Student: Which surface of the target, a MaoC family dehydratase from Alphaproteobacteria, does this minibinder cover?

Tutor: Mostly two loops, where hydrophobic side chains lie among positively charged ones. All structures and binding effects here are computed by a prediction model, not measured in a laboratory.

Student: The target sequence is MSERFEKTVTDRDIEMFGEVSGDMNPVHFDEEYARKTIFRGRVAHGVLCLSYISTVLGMKMPGPGTIFVSANSRFKAPVRIGDTVVTICTVREVLEEKRRVLFDCVCKVGDIQVVEGEAWVMAPARPKP

The starting binder is GRPEPEIDLDFPDLNTAIATVTVGDRTLRVTITMDGETAHLEPEADEAVAGDHAFIRQAILDLRDARGLRVYSDELQALADRFDQ

The predicted pose of the binder on its target:
């Protein structure tokens, strides 16, 4: 059982994320600086992709009422302006007594996995009949 | 035909990428190192495949076509051409 979310990363996304987070690292904002790195250009904040995982879990599955318990992730490759990130979260384990669900989470750009990880969430209570 | 290539990227620092192509049980690794804006590419094949230029060339072309490495496509093409025999 899995759900997905697609987002094409724009320059405005990076600008807004830098502003709200305070992360103004030149690798994200200074084209001359970034061009001299292995990335050969500006790249998105790695943690921006974690926000897409939050979108899947919080809006789609399990959806509204979901509470993050814990998460871990590894950043495998950069995301560039104009890249479309596909985020996929798949149920790995359900602890029904505690309303805990473990998800496998990945973010991909084309055939390249850019983020891999897992998240524990507390699922919302079942609605009344 | 040829098994689907599996591509893994690793970035140990801001000047280095390690790209690994695995096709079946055969592997090619290309280390990319930046010096200013210049990229140096060093291929490394296991002993079993080191003489198989057709495999090495195609693996490099697989990297050239990978979305995550498009900023190096010219360098990867030039590298692939060195294994044209």

Each trial mutates the baseline, the best binder so far. Binder Phe11 rests against target Ile38, Phe39, Lys76, Ala77 and Pro78, while Ala39 grazes target Arg40. Is binding lower or higher after p.Phe11Glu+p.Ala39Arg?

Tutor: Far lower, by prediction. No reliable placement emerges. Charge on a hydrophobic patch and arginine beside arginine could both contribute.

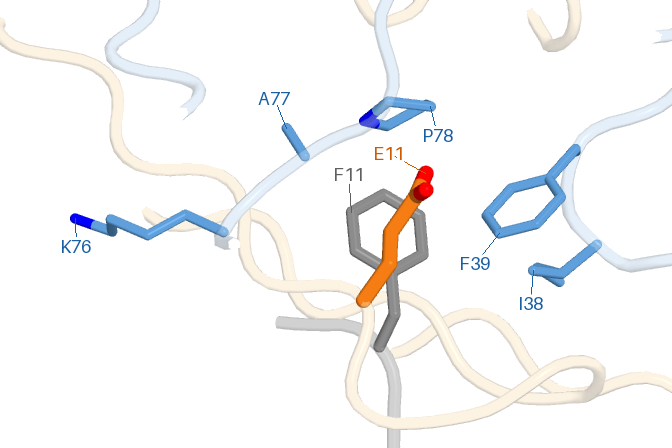
p.Phe11Glu near target Ile38, Phe39 and Pro78, with the old side chain gray, the new orange and target residues blue. The close-ups each come from a single predicted structure, whose polar contacts are dashed; the text follows the consensus of the predictions, so the two can differ.

Student: Binder Asn15 brushes target Lys36 and Ile38. Before I order p.Asn15Gln, does it hurt binding?

Tutor: No, it's predicted to be essentially neutral. Glutamine also reaches target Thr37, but every contact stays faint.

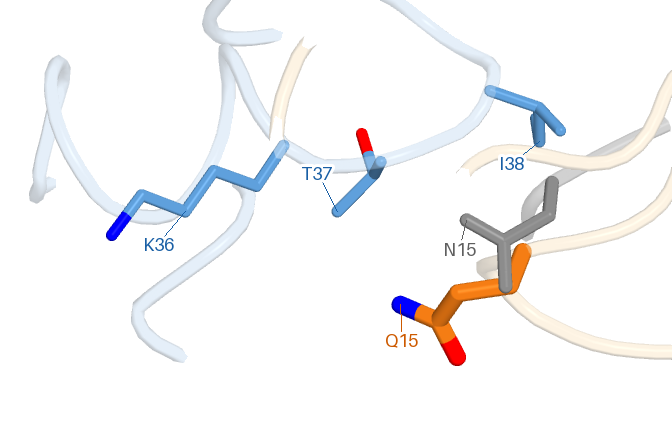
p.Asn15Gln near target Lys36, Thr37 and Ile38.

Student: I'm thinking about p.Asn15Asp+p.Arg70Leu, at that same asparagine and an arginine without lasting target contact. Worth it?

Tutor: Not for binding; no change is expected. Asp15 only skims target Lys36 and Ile38, forming no salt bridge, and Leu70 stays unengaged.

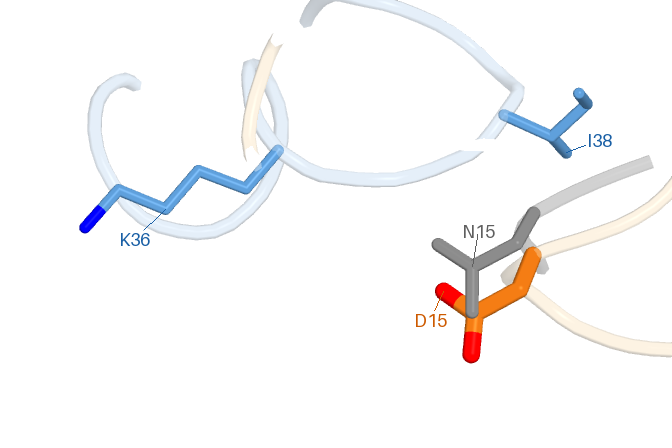
p.Asn15Asp near target Lys36 and Ile38.

Student: Binder Leu9 meets target Ala77. Leu14 lies against target Thr37 and Phe39, hydrogen-bonding backbone to backbone with Ile38. Would p.Leu9Asp+p.Leu14Gln make binding worse or better?

Tutor: Much worse, the model says, and it cannot place the binder with confidence. Polar replacements probably sacrifice hydrophobic packing, though the two effects are inseparable.

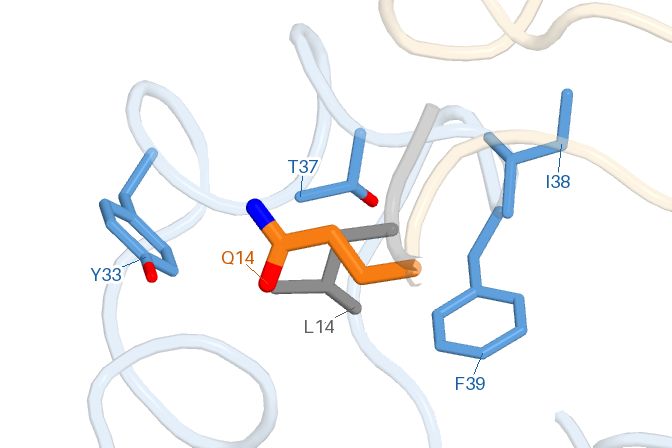
p.Leu14Gln, laid onto the earlier design's pose, near target Tyr33, Thr37, Ile38 and Phe39.

Student: Binder Asp13 grazes target Ile38, as Asn15 does. Is binding lower or higher after p.Asp13Asn+p.Asn15Pro?

Tutor: Predicted lower. Asn13 loses its touch, and Pro15 brushes only Ile38. Such small losses explain little; proline may constrain the loop carrying Leu14.

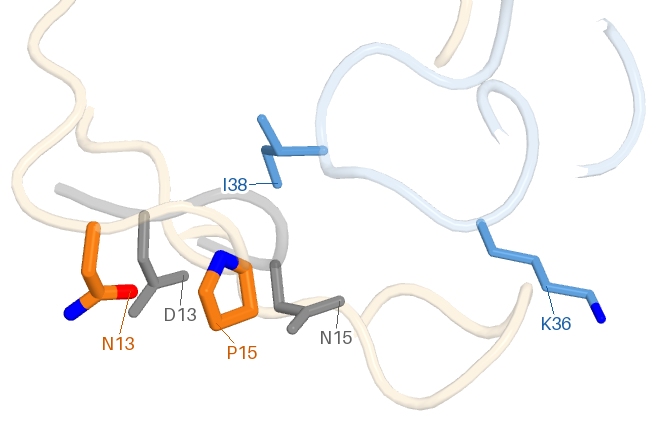
p.Asn15Pro and p.Asp13Asn near target Lys36 and Ile38.

Student: Binder Ala66 just reaches target Ile112. Does p.Ala66Tyr hurt binding?

Tutor: No, it's predicted to help, and becomes the baseline. Tyrosine settles against Ile112, probably covering hydrophobic surface that alanine leaves exposed. That apparently outweighs a new like-charge approach between binder Arg70 and target Arg80.

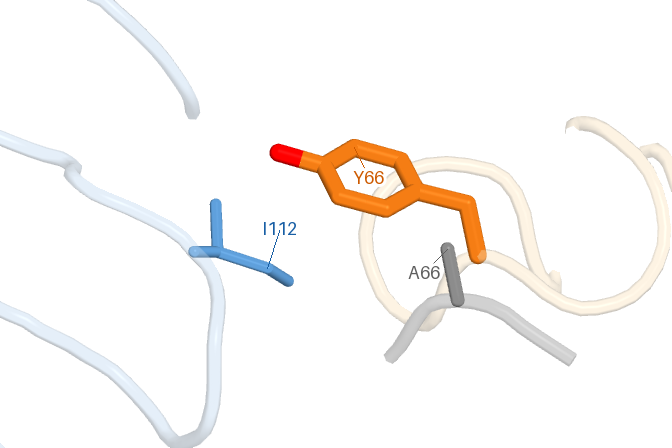
p.Ala66Tyr near target Ile112.

Student: Binder Tyr72 leans on target Ile38 and Arg40 and hydrogen-bonds to the Ile38 backbone; Ala39 skims Arg40. Is p.Ala39Leu+p.Tyr72Ile worth it?

Tutor: Probably not; binding is predicted to fall sharply. Both new residues meet Arg40, but position 72 loses Ile38. Binder Glu37 also loses its salt bridge with target Arg35 and its backbone hydrogen bond to Arg40. Extra packing seems poor compensation for those bonds.

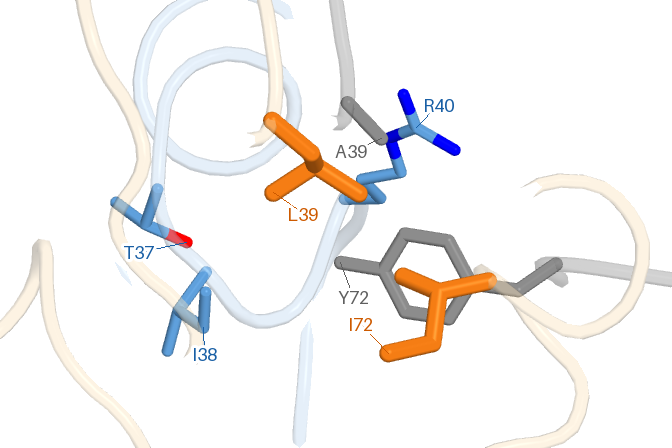
p.Tyr72Ile and p.Ala39Leu near target Thr37, Ile38 and Arg40.

Student: With binder Tyr66 on target Ile112 and Tyr72 on Ile38 and Arg40, would p.Tyr66Leu+p.Tyr72Lys be worse or better?

Tutor: Worse, by prediction. Leu66 still meets Ile112, but Lys72 loses Ile38 and puts positive charge beside Arg40, making it the likelier cause. Binder Arg70 takes over bonding to Arg40 from Val71, and Arg67 leaves Ile112.

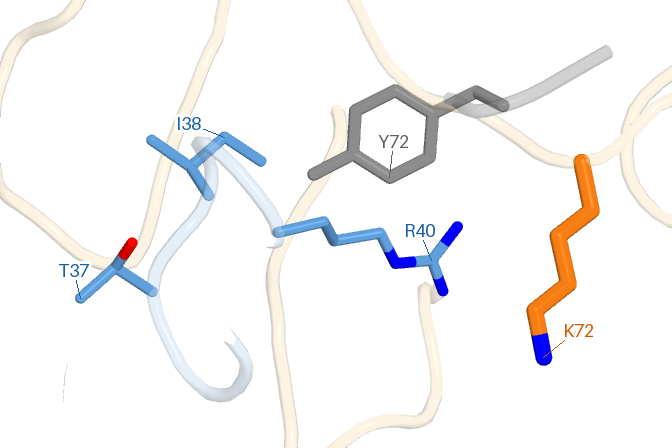
p.Tyr72Lys near target Thr37, Ile38 and Arg40.

Student: Binder Met34, on a strand, sits against target Ile38 and Arg40. Is binding lower or higher after p.Met34Arg?

Tutor: Lower, the model predicts. Arginine contacts target Lys36, Thr37 and Ile38 and hydrogen-bonds to the Lys36 backbone, while binder Leu9 gains packing with Ala77. But repulsion from nearby Arg40 probably dominates, and binder Glu37 loses its hydrogen bond there.

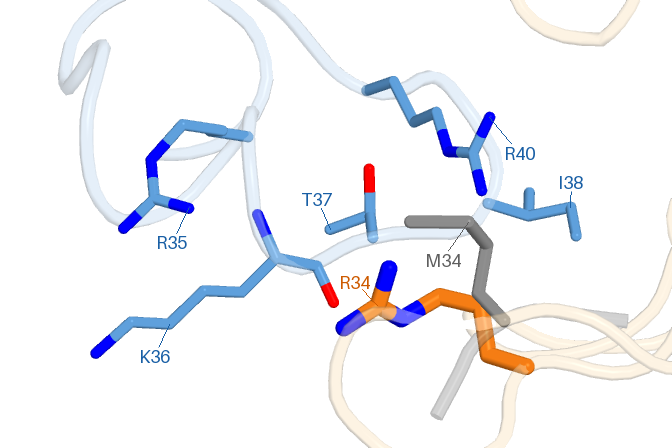
p.Met34Arg near target Lys36, Thr37, Ile38 and Arg40.

Student: Binder Phe11 now covers target Ile38, Phe39 and Pro78, with Met34 as before. Does p.Phe11Asn+p.Met34Gln hurt binding?

Tutor: Yes, predicted binding suffers badly. Gln34 contacts target Thr37, Ile38 and Arg40, even hydrogen-bonding to the last. Asn11 only grazes Ile38 and Phe39, so I suspect the missing ring, though neither mutation is isolated.

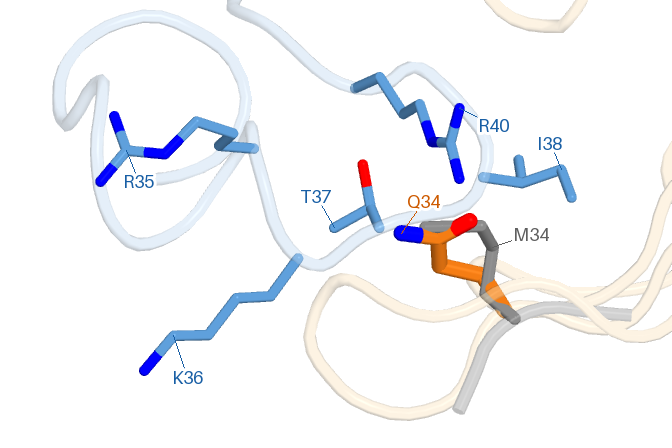
p.Met34Gln near target Thr37, Ile38 and Arg40.

Student: Binder Asn15 still brushes target Lys36 and Ile38. Is p.Asn15Gln worth it with Tyr66 present?

Tutor: Not for binding; again no change is expected. It adds a faint touch of target Thr37, probably too peripheral to matter.

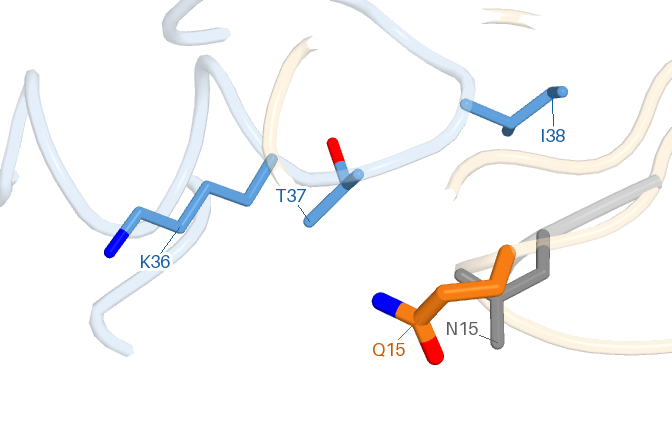
p.Asn15Gln near target Lys36, Thr37 and Ile38.

Student: Binder Leu14 meets target Phe39 and bonds to the Ile38 backbone, while Ala17 rests on Ile38. Would p.Leu14Ser+p.Ala17Thr be worse or better?

Tutor: Far worse in the prediction, with no dependable binding arrangement. Serine could in principle keep the backbone bond, so perhaps leucine's packing holds that loop in position. Threonine might also crowd Ile38.

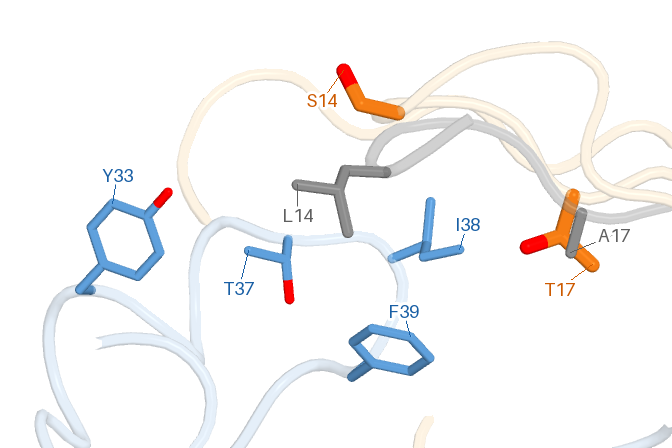
p.Leu14Ser and p.Ala17Thr near target Tyr33, Thr37, Ile38 and Phe39.

Student: Binder Arg67 forms a salt bridge with target Asp83 and lies against Ile112, which Gly68 grazes. Is binding lower or higher after p.Arg67Gly+p.Gly68Ala?

Tutor: Predicted higher, so both mutations join Tyr66 in the baseline. Gly67 skims Ile112, and Ala68 lightly touches target Ala77, Arg80 and Ile112. Those contacts hardly explain the gain. Binder Arg70 pairs with Asp83 in this design, so the loop may settle differently, but neither mutation earns individual credit.

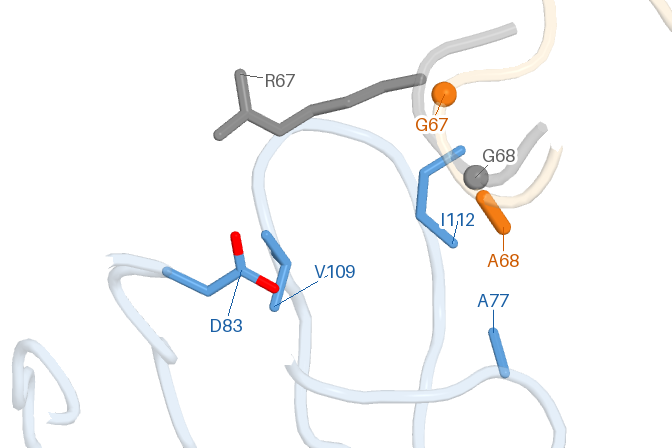
p.Arg67Gly and p.Gly68Ala near target Ala77, Asp83, Val109 and Ile112.

Student: Binder Leu9 brushes target Lys76 and Ala77. Val71 rests on target Arg40 and hydrogen-bonds to it through the backbone. Does p.Leu9Ile+p.Val71Ala hurt binding?

Tutor: Yes, predicted binding suffers. Ile9 grazes only Lys76, while Ala71 keeps both interactions. The contacts leave this largely unexplained; alanine may simply bury less surface.

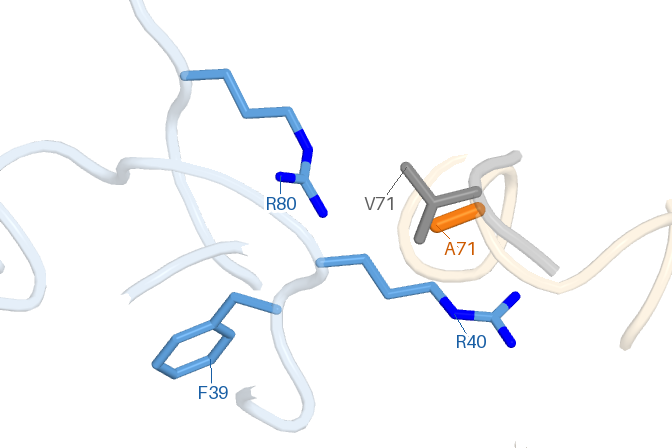
p.Val71Ala near target Phe39, Arg40 and Arg80.

Student: Binder Met34 spans target Ile38 and Arg40, and Ala68 skims Ala77, Arg80 and Ile112. Is p.Met34Leu+p.Ala68Glu worth it?

Tutor: Probably not; a steep fall is predicted. Leu34 trades Arg40 for Thr37. Glu68 presses against target Ala77, Pro78 and Ile112, near negatively charged Asp83. Binder Leu14 and Glu37 also lose packing with Phe39 and Arg35, respectively. Repulsion and leucine's different shape may both contribute.

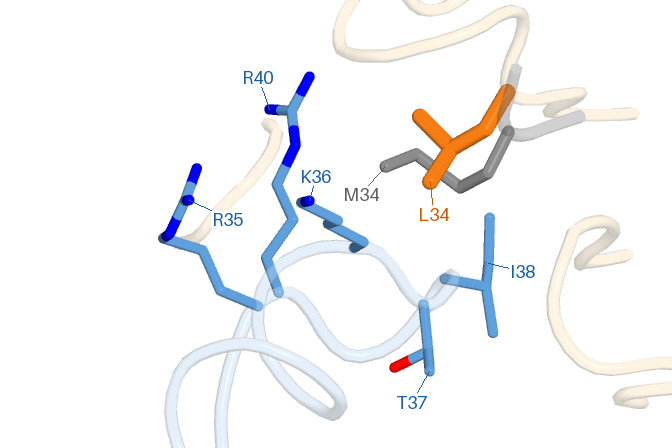
p.Met34Leu near target Thr37, Ile38 and Arg40.

Student: Binder Glu75, in a helix, forms a salt bridge with target Arg40, and Phe11 covers Ile38, Phe39 and Pro78. Would p.Phe11Tyr+p.Glu75Met be worse or better?

Tutor: Worse, as modelled. Tyr11 keeps those partners, while Met75 only brushes Arg40. The lost salt bridge is the simpler explanation, though tyrosine's hydroxyl could cost something too.

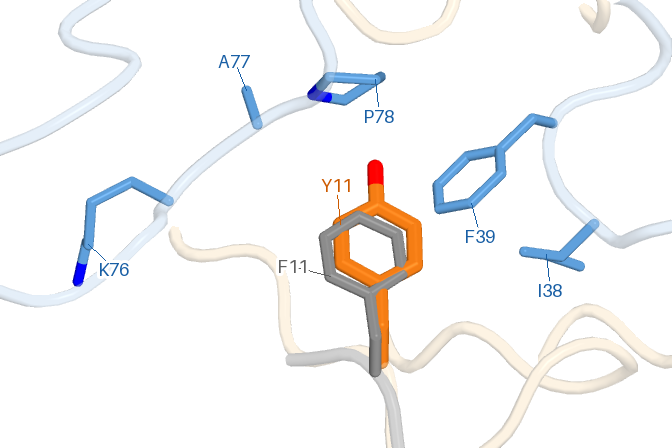
p.Phe11Tyr near target Ile38, Phe39 and Pro78.

Student: Binder Leu9 and Ala68 both graze target Ala77, among their other light contacts. Is binding lower or higher after p.Leu9Met+p.Ala68Val?

Tutor: Predicted lower. Met9 has no lasting contact, while Val68 sits more firmly against target Ala77 and Ile112. Both larger residues tried at 68 accompany predicted losses, hinting at limited room, but both times position 9 or 34 changes too.

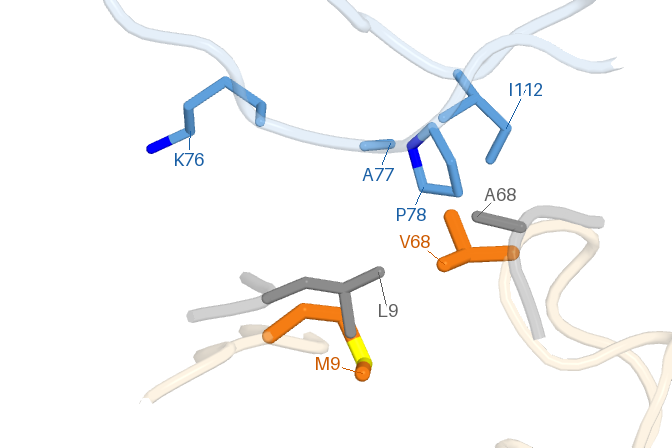
p.Ala68Val and p.Leu9Met near target Lys76, Ala77, Pro78 and Ile112.

Student: Which design is best overall?

Tutor: The one carrying p.Ala66Tyr+p.Arg67Gly+p.Gly68Ala, predicted to bind far better than the start, with a confidently modelled interface.

Its sequence is GRPEPEIDLDFPDLNTAIATVTVGDRTLRVTITMDGETAHLEPEADEAVAGDHAFIRQAILDLRDYGALRVYSDELQALADRFDQ

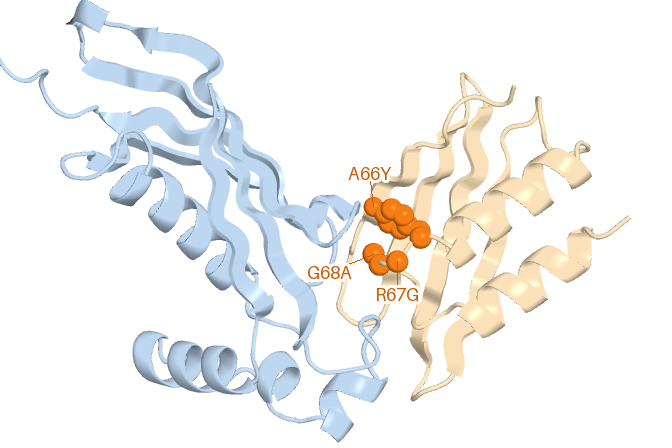
The whole final complex, with the target pale blue, the binder pale orange and side chains that differ from the start as orange spheres.

Student: What does this target want from a binder?

Tutor: The predictions favor hydrophobic cover for target Ile38, Phe39 and Pro78, supplied by binder Phe11, Leu14, Met34 and Tyr72, with Leu14 and Tyr72 also hydrogen-bonding to the Ile38 backbone. They favor acidic partners for the surrounding positive charges: binder Asp8 for target Lys76, Glu37 for Arg35, and Glu75 for Arg40, which Val71 also holds. Near target Ile112, they favor tyrosine at binder position 66, followed by small residues, with Arg70 reaching target Asp83. Binder position 15 tolerates glutamine or aspartate.

They disfavor polar replacements at binder positions 11 and 14, losing Tyr72, positive charge beside target Arg40 and negative charge beside Asp83. Most of that evidence comes from paired mutations, so individual contributions remain inferences.